Side-chain swaps in a nanobody directed at a DUF2750 protein

The site on this target, a DUF2750 domain-containing protein from Bacteroidota, poses a problem of mixed chemistry. Its helices place aspartates and glutamates beside leucines and a methionine, so a binder that covers the nonpolar groups must also accommodate charges that are costly to remove from water. The binder here is a nanobody of 118 residues. All structures and effects on binding are computed from a model's assessment of the interface, and none is measured.

Target sequence: MNQKEIENVVSLEPIERYKYFIKKVADWETFFTILDEDGEYVLSELDDYKLLPLWSAKEYAELCKIGGWEKYTIKELSLDDLEDEIMDFITERDCLINVFPIYDMTGFVVNLQEFTRDLNEELEKIQ

Starting nanobody: EVQLVESGGGLVQAGGSLRLSCAASGFIFINWDFGWYRQAPGKQRVVVASITTDGSTNYPDSVKGRFTISRDNAKNTVYLQMNSLKPEDTAVYYCAKLAVFPRGRDHWGQGTQVTVSS

In silico complex, binder last:
């Protein structure tokens, strides 16, 4: 992925970055999140909600490694990991998904049901 | 580890009823759709009932009106009520945890034998 593509995508509004995310994850079946120093998933807060950040590529997650997040580890996940681990984690923690945050700005926030529906709809298009 | 354990099968006369149970463990039950499938000797495994997370159900014409799938989210259990049984319903019945995504993997129980005598 070249620098011009990165600049173009990060300049998109959150809903457009979400659409980009869905298309890329449906195509590559891979996405990224962050782990803390103990190897646990990192949750941020917005109002009373807990948010799990996801990105479509490592390069985008790297842009968010600022401030207290510099020491966190980027983790690659598959659609199998989503079904086997992440969906259960989201339900157990009662959290939402923060899709494609940029630096310290929130991305597009969705619940698990909307996220899986949107991803399935895109997967059906490319099958 | 995902586990699905079917029970309640057996021998029954035509016209009779059976209730199958599927005890689920190793995952968050409420996140998943489930199905009941059956496989008669020499045949492919086919769906006979499905139930979504919100409780919507679907049945093929061959069993519609005779079979009812249900779920008890508090007990992590899926049921299949089978009424008006026919000899052609004889098969091994399997409970399945259905994949969310098209390329995902369904998970299956060991199956329970249902035999309907004429």
């Amino acid at each position: 992925m070249n620098q011009k593509e990165i600049e173009n995508v990060v300049s998109l509004e959150p809903i457009e970055r979400y659409k980009y995310f869905i298309k890329k994850v449906a195509d590559w079946e891979t996405f990224f999140t962050i782990l803390d120093e103990d190897g646990e998933y990192v949750l941020s807060e917005l109002d009373d909600y807990k948010l799990l950040p996801l990105w479509s590529a490592k390069e985008y997650a790297e842009l968010c490694k600022i401030g207290g997040w510099e020491k966190y580890t980027i983790k690659e996940l598959s659609l199998d990991d989503l079904e086997d681990e992440i969906m259960d984690f989201i339900t157990e923690r009662d959290c939402l998904i923060n899709v494609f945050p940029i630096y310290d700005m929130t991305g597009f926030v969705v619940n698990l049901q909307e996220f899986t529906r949107d991803l399935n709809e895109e997967l059906e298009k490319i099958q | 580890e995902v586990q699905l354990v079917e029970s309640g099968g057996g021998l029954v006369q035509a016209g009779g009823s059976l209730r199958l149970s599927c005890a689920a463990s190793g995952f968050i039950f409420i996140n998943w759709d489930f199905g009941w499938y059956r496989q008669a000797p020499g045949k492919q495994r086919v769906v006979v009932a499905s139930i979504t997370t919100d409780g919507s159900t679907n049945y093929p014409d061959s069993v519609k009106g005779r079979f009812t799938i249900s779920r008890d989210n508090a007990k992590n259990t899926v049921y299949l009520q089978m009424n008006s049984l026919k000899p052609e319903d004889t098969a091994v019945y399997y409970c399945a945890k259905l994949a969310v995504f098209p390329r995902g993997r369904d998970h299956w129980g060991q199956g329970t034998q249902v035999t309907v005598s004429s």

Numbering is sequential along each chain and follows no antibody scheme. The nanobody initially meets the target through Ile28, Asn31 and Trp32 in its CDR1 loop and residues 100 to 103 in its CDR3 loop. All swaps are in the nanobody.

Round 1 tries Gly104Tyr in CDR3, where the glycine only grazes target Glu83. The computed result is weaker binding, and the starting design stays. The variant cannot be placed reliably on the target, so no contacts explain the loss.

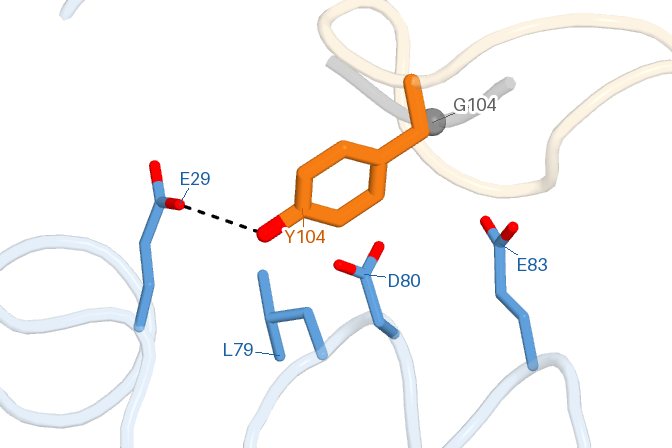
Gly104Tyr is shown with the old residue in gray, the new one in orange, and target Glu29, Leu79, Asp80 and Glu83 in blue. Here and below, any dashes link polar atoms that lie close in one sampled model; some don't hold up in repeat predictions, and the text doesn't count them.

Round 2 tries Gly104Arg at the same glycine beside target Glu83. This swap is predicted to leave the nanobody better able to bind, and it is carried forward. The arginine forms salt bridges with target Glu29 and Asp80 and lies against Leu79 and Glu83, while nanobody Phe101 gains contact with target Thr116. Given the tyrosine result, the benefit probably comes from a flexible, positively charged side chain among acids, rather than from bulk alone.

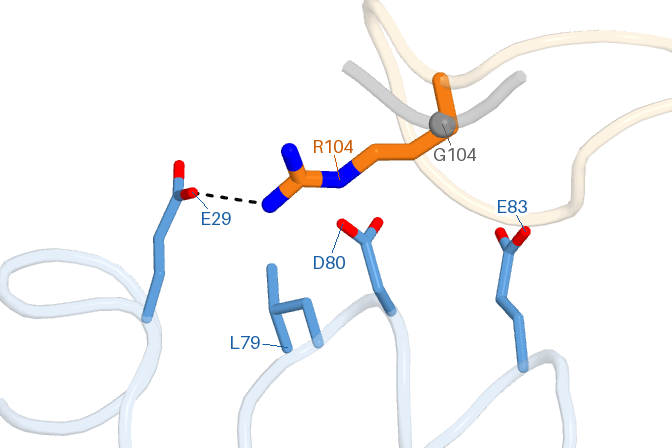
Gly104Arg is shown with target Glu29, Leu79, Asp80 and Glu83.

Round 3 combines Phe27Asn, Ile28Arg and Phe101Ser. In CDR1, Phe27 brushes target Asp88, while Ile28 makes a backbone hydrogen bond to that residue and rests against it, Thr91 and Glu92. In CDR3, Phe101 contacts target Leu82, Glu83, Thr116, Leu119, Asn120 and Leu123. The set is a large predicted downgrade to binding and is dropped. No reliable pose emerges. Losing the aromatic ring is a plausible cause, but this round cannot separate the swaps.

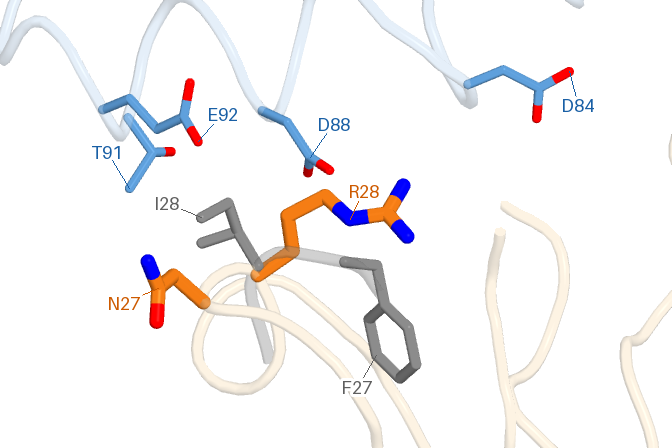
Ile28Arg and Phe27Asn, laid onto the earlier design's pose, are shown with target Asp84, Asp88, Thr91 and Glu92.

Round 4 makes Ile28Val, shortening the side chain that meets target Asp88, Thr91 and Glu92. The modelled outcome for target engagement is an improvement, and this becomes the best design so far. Valine keeps the same partners and the backbone hydrogen bond. It may fit the helix surface more comfortably, though the contacts themselves do not explain the gain.

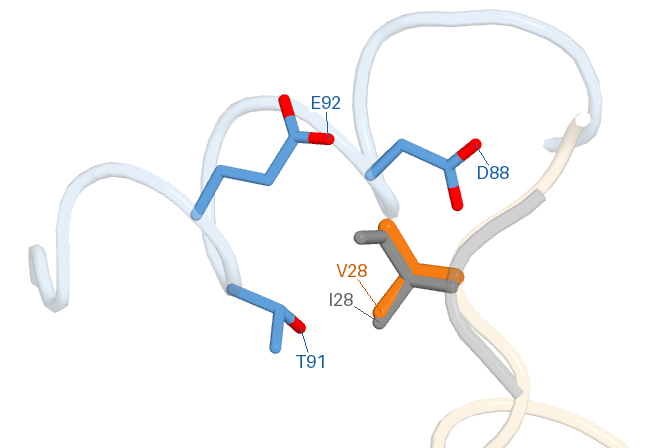
Ile28Val is shown with target Asp88, Thr91 and Glu92.

Round 5 combines Trp32Tyr in CDR1 with Ala99Pro and Asp106Thr in CDR3. Trp32 leans on target Glu83, Ala99 just reaches it, and Asp106 has no lasting target contact. Much tighter binding is computed, and all three swaps are kept. Tyr32 hydrogen bonds to the backbone of target Glu83 and to Asp88, against which it also rests. Pro99 remains marginal to the interface, and Thr106 finds no steady partner. The new hydrogen bonds, a stiffer loop and less negative charge facing an acidic target could each contribute, and none can be credited alone.

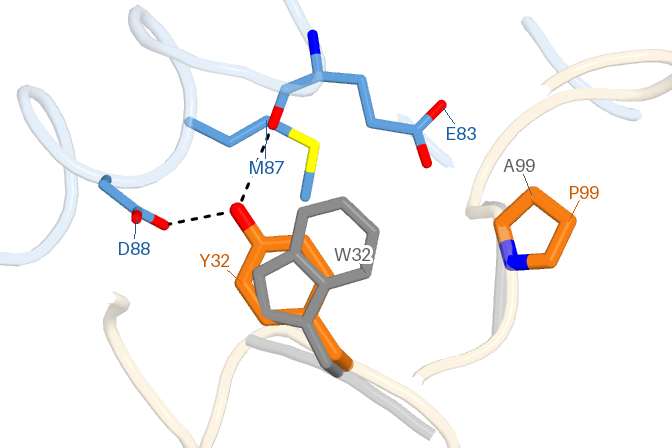
Trp32Tyr and Ala99Pro are shown with target Glu83, Met87 and Asp88.

Round 6 makes Asn31Gly in CDR1, where the asparagine hydrogen bonds to target Asp88, Thr91 and the backbone of Met87. The variant is expected to be less able to bind, so asparagine stays. Glycine makes no stable contact with the target. Nanobody Pro102 picks up target Glu124, but this apparently does not make up for the amide's hydrogen bonds.

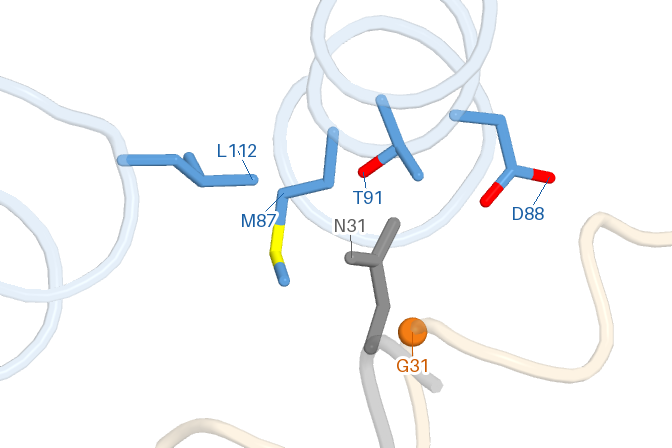
Asn31Gly is shown with target Met87, Asp88, Thr91 and Leu112.

Round 7 combines Asn31Asp, Val100Pro and Pro102Leu. Asn31 holds the hydrogen bonds just described. Val100 touches target Glu83 and Met87 and bonds through its backbone to Glu83 and Asn120, while Pro102 sits against target Leu123. The prediction is a severe downgrade to binding, and the set is discarded. There is no dependable pose, and no swap is isolated. On chemical grounds, aspartate could be repelled by target Asp88, and proline lacks a backbone NH to donate.

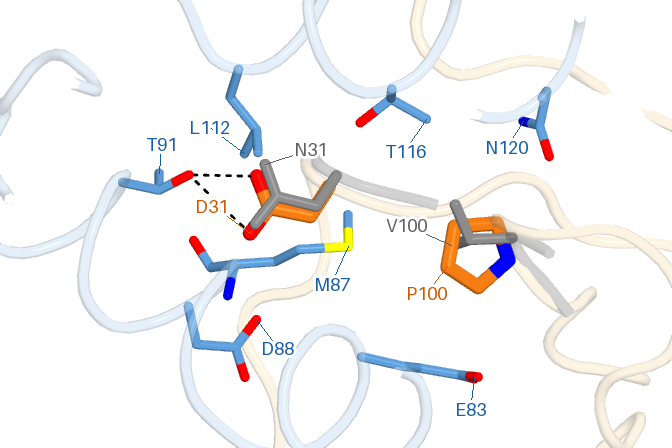
Asn31Asp and Val100Pro are shown with target residues including Glu83, Met87, Asp88, Thr91 and Asn120.

Round 8 makes Val28Ala, trimming the side chain that lies on target Asp88, Thr91 and Glu92. The computed outcome for engagement is a loss, and valine stays. Alanine keeps the backbone hydrogen bond but no longer reaches Glu92, suggesting that a methyl group covers too little of this surface.

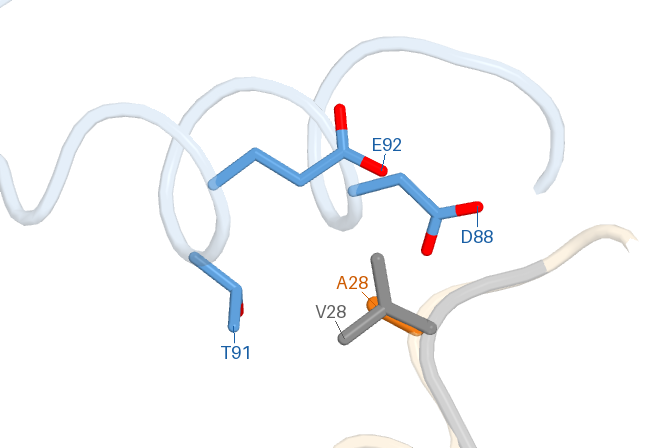
Val28Ala is shown with target Asp88, Thr91 and Glu92.

Round 9 makes Phe101Leu, replacing the ring that sits among target Leu82, Leu119, Leu123 and their polar neighbors. Binding is computed to be essentially unaltered, and phenylalanine is retained. Leucine keeps the backbone hydrogen bond to target Glu83 and settles against Leu79 and Leu82. Nanobody Tyr32 gains target Met87, and the Val100 side chain trades target Glu83 for Thr116. Another sizable hydrophobic residue seems acceptable here, perhaps because its neighbors adjust.

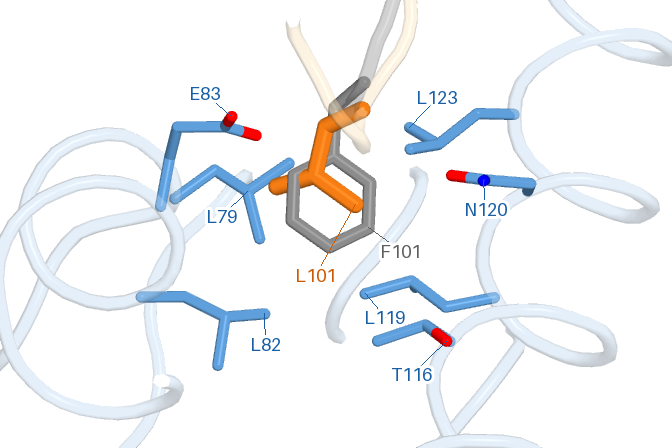
Phe101Leu is shown with target Leu79, Leu82, Glu83, Thr116, Leu119, Asn120 and Leu123.

Round 10 tries Val28Lys at the valine facing target Asp88, Thr91 and Glu92. The swap is predicted to leave the nanobody less able to bind and is not kept. Lysine preserves the backbone hydrogen bond but loses Thr91 and forms no salt bridge with either acid. Nearby negative charge is apparently not enough to make a positive side chain useful.

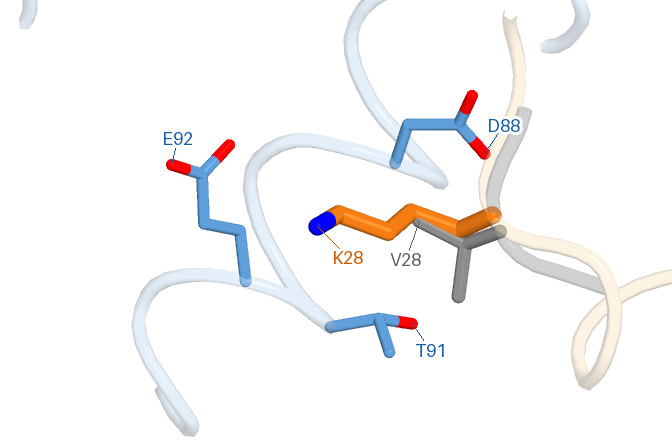
Val28Lys is shown with target Asp88, Thr91 and Glu92.

Round 11 makes Pro99Gly, at a CDR3 residue that only skims target Glu83. The model treats this as a downgrade to binding, and proline stays. Glycine has the same glancing contact, but nanobody Phe101 loses its backbone hydrogen bond to Glu83. Position 99 probably acts through loop shape, which flexible glycine holds less well.

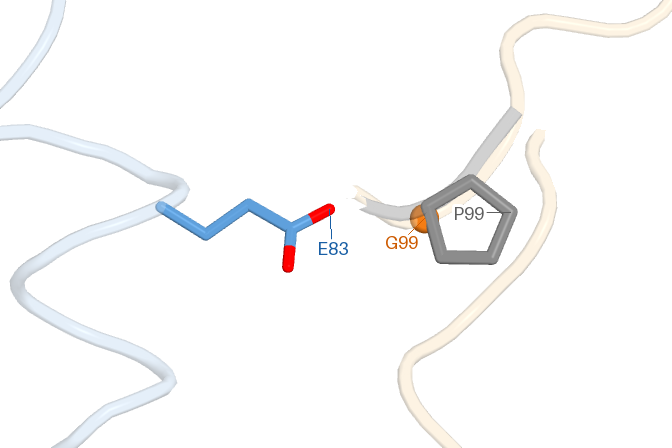
Pro99Gly is shown with target Glu83.

Round 12 tries Val28Tyr, placing an aromatic ring where valine meets target Asp88, Thr91 and Glu92. The predicted outcome for engagement is a loss, leaving the best design so far unchanged. Tyrosine keeps all these partners and the backbone hydrogen bond, so the contacts give no explanation. The ring may simply be too bulky to sit well.

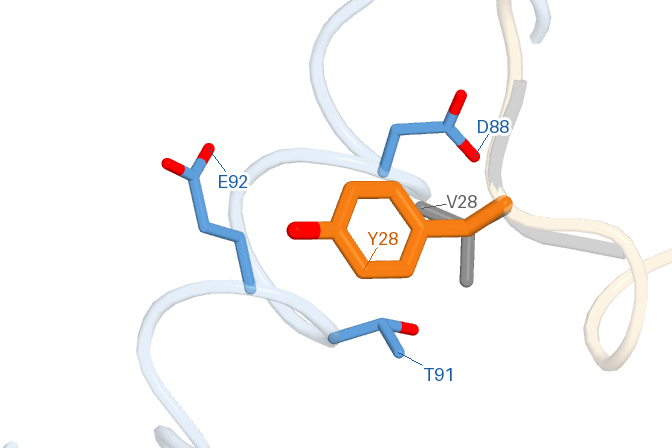
Val28Tyr is shown with target Asp88, Thr91 and Glu92.

Round 13 makes Val28Asn, exchanging the valine on target Asp88, Thr91 and Glu92 for a polar residue of similar size. Much weaker binding is computed, and the swap is dropped. The hydrogen bond from the nanobody backbone to Asp88 gives way to one directed at that residue's backbone. Contact with Glu92 disappears, although nanobody Asn31 now rests against target Met87. The amide may both cover the surface poorly and shift how CDR1 sits.

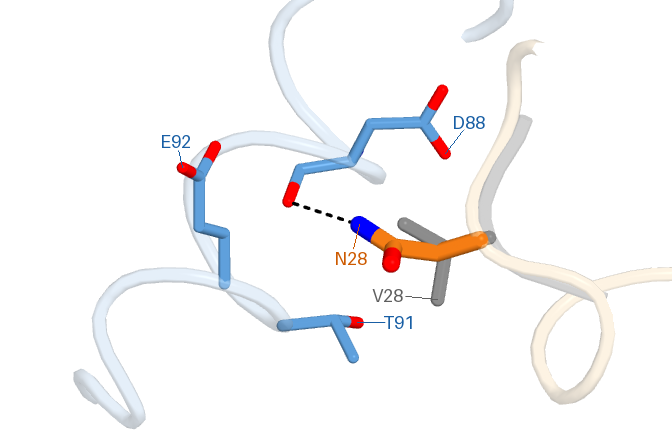
Val28Asn is shown with target Asp88, Thr91 and Glu92.

Round 14 makes Val28Gly, removing the side chain that touches those same target residues. The variant is expected to be far less able to bind, and valine again stays. Glycine retains only the backbone hydrogen bond to target Asp88. Nanobody Asn31 also loses its hydrogen bond to Asp88, and Tyr32 no longer lies against it, which suggests that valine helps seat the rest of CDR1.

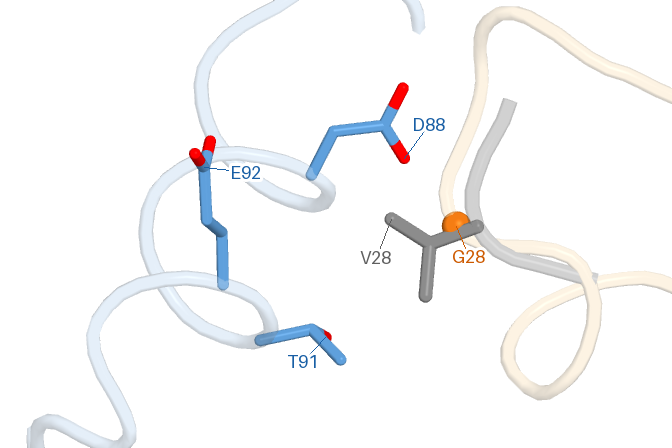
Val28Gly is shown with target Asp88, Thr91 and Glu92.

Round 15 makes Val100Thr in CDR3, where valine touches target Glu83 and Met87 and its backbone bonds to Glu83 and Asn120. This is a roughly neutral swap for predicted binding and is not adopted. Threonine contacts target Met87 and Thr116 and keeps the bond to Glu83, but not that to Asn120. Nanobody Tyr32 gains target Met87, while Phe101 loses its backbone bond to target Glu83. Threonine's valine-like branched shape probably preserves enough of the fit.

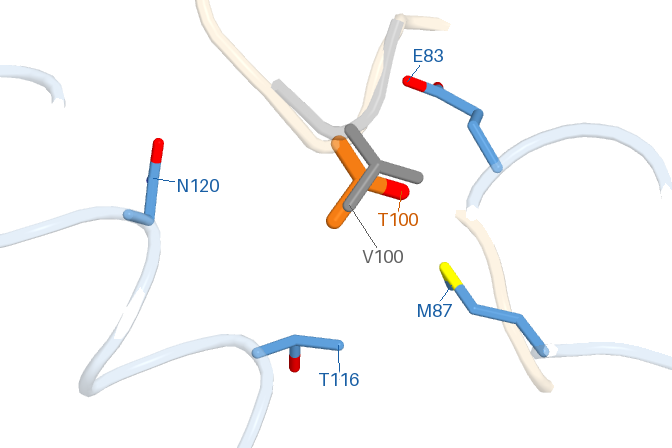
Val100Thr is shown with target Glu83, Met87, Thr116 and Asn120.

Round 16 makes Phe101Ser alone, at the ring that contacts target Leu82, Glu83, Thr116, Leu119, Asn120 and Leu123. The modelled outcome for engagement is a large loss, and phenylalanine stays. Serine keeps only the backbone bond to Glu83. Elsewhere, nanobody Tyr32 and Val100 gain target Met87 and Thr116 respectively, and Arg104 shifts its packing from target Leu79 to Asp80. Since leucine is tolerated, the likely cause is lost hydrophobic cover over the target's leucines, which may also contribute in round 3.

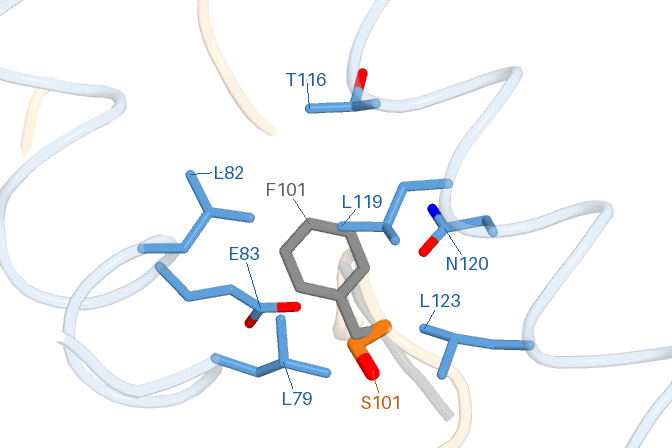
Phe101Ser is shown with target Leu79, Leu82, Glu83, Thr116, Leu119, Asn120 and Leu123.

Round 17 makes Val100Gly, removing the side chain that rests on target Glu83 and Met87. Far weaker binding is computed, and the swap is rejected. Glycine keeps the backbone bonds to target Glu83 and Asn120, but the side-chain contacts vanish and nanobody Phe101 loses its backbone bond to Glu83. Val100Thr loses that same bond with little effect, so the missing packing or added flexibility is the likelier cause.

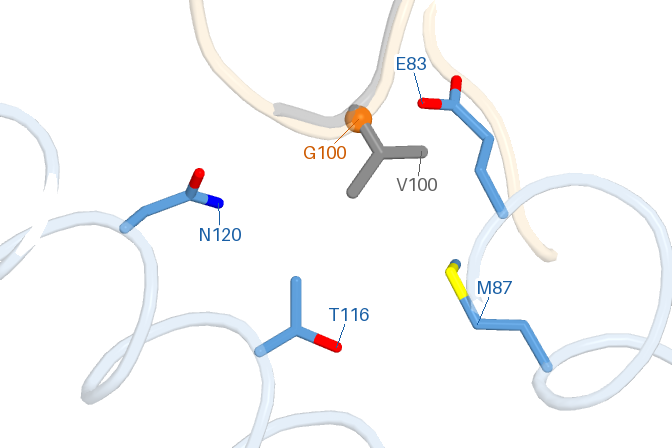
Val100Gly is shown with target Glu83, Met87, Thr116 and Asn120.

Round 18 makes Arg103Thr in CDR3. This arginine forms a salt bridge with target Glu29 in the starting design but only brushes it in the best design so far. The variant is predicted to be about as able to bind, and arginine stays. Threonine has no persistent target contact. Position 103 may matter little now that nanobody Arg104 pairs with Glu29.

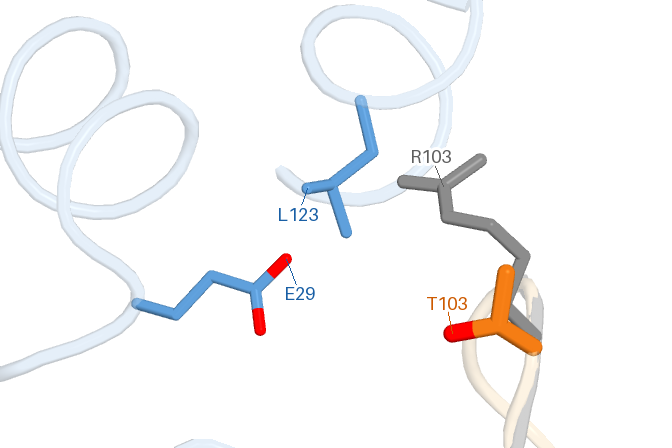
Arg103Thr is shown with target Glu29 and Leu123.

The best design overall is the one from round 5, carrying Ile28Val, Trp32Tyr, Ala99Pro, Gly104Arg and Asp106Thr. It is predicted to bind far better than the starting nanobody, and its interface is modelled with confidence.

Final nanobody: EVQLVESGGGLVQAGGSLRLSCAASGFVFINYDFGWYRQAPGKQRVVVASITTDGSTNYPDSVKGRFTISRDNAKNTVYLQMNSLKPEDTAVYYCAKLPVFPRRRTHWGQGTQVTVSS

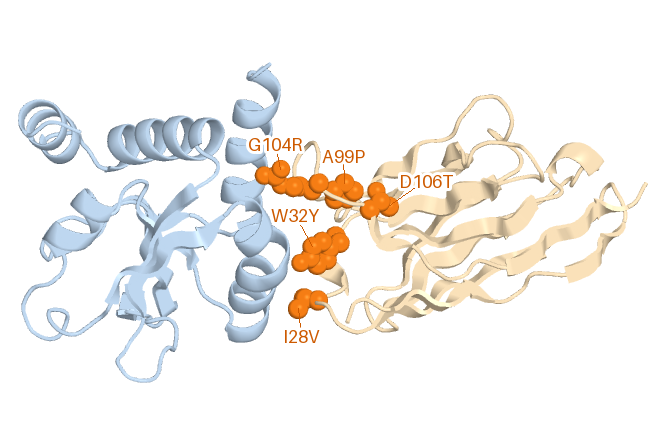
The whole final complex is shown with the target in pale blue, the nanobody in pale orange and the side chains that differ from the start as orange spheres.

For this target, the predictions favor a CDR3 that covers the nonpolar patch and pairs with the acids at its edge. That means a large hydrophobic residue at 101, phenylalanine or leucine, against the target's leucines, and a branched one at 100, valine or threonine, against target Met87. Arginine at 104 reaches target Glu29 and Asp80. Proline is preferred to glycine at 99, while 103 can do without its charge in this setting.

In CDR1, the predictions favor a close fit around target Asp88 and Thr91. Compact, nonpolar valine does best among the residues tried at 28, and asparagine at 31 supplies hydrogen bonds. Tyrosine at 32 adds more, although its benefit is seen only alongside the swaps at 99 and 106. The predictions argue against glycine at 28, 31, 99 or 100, serine at 101, tyrosine at 104, and smaller, bulkier, polar or charged replacements for the valine at 28.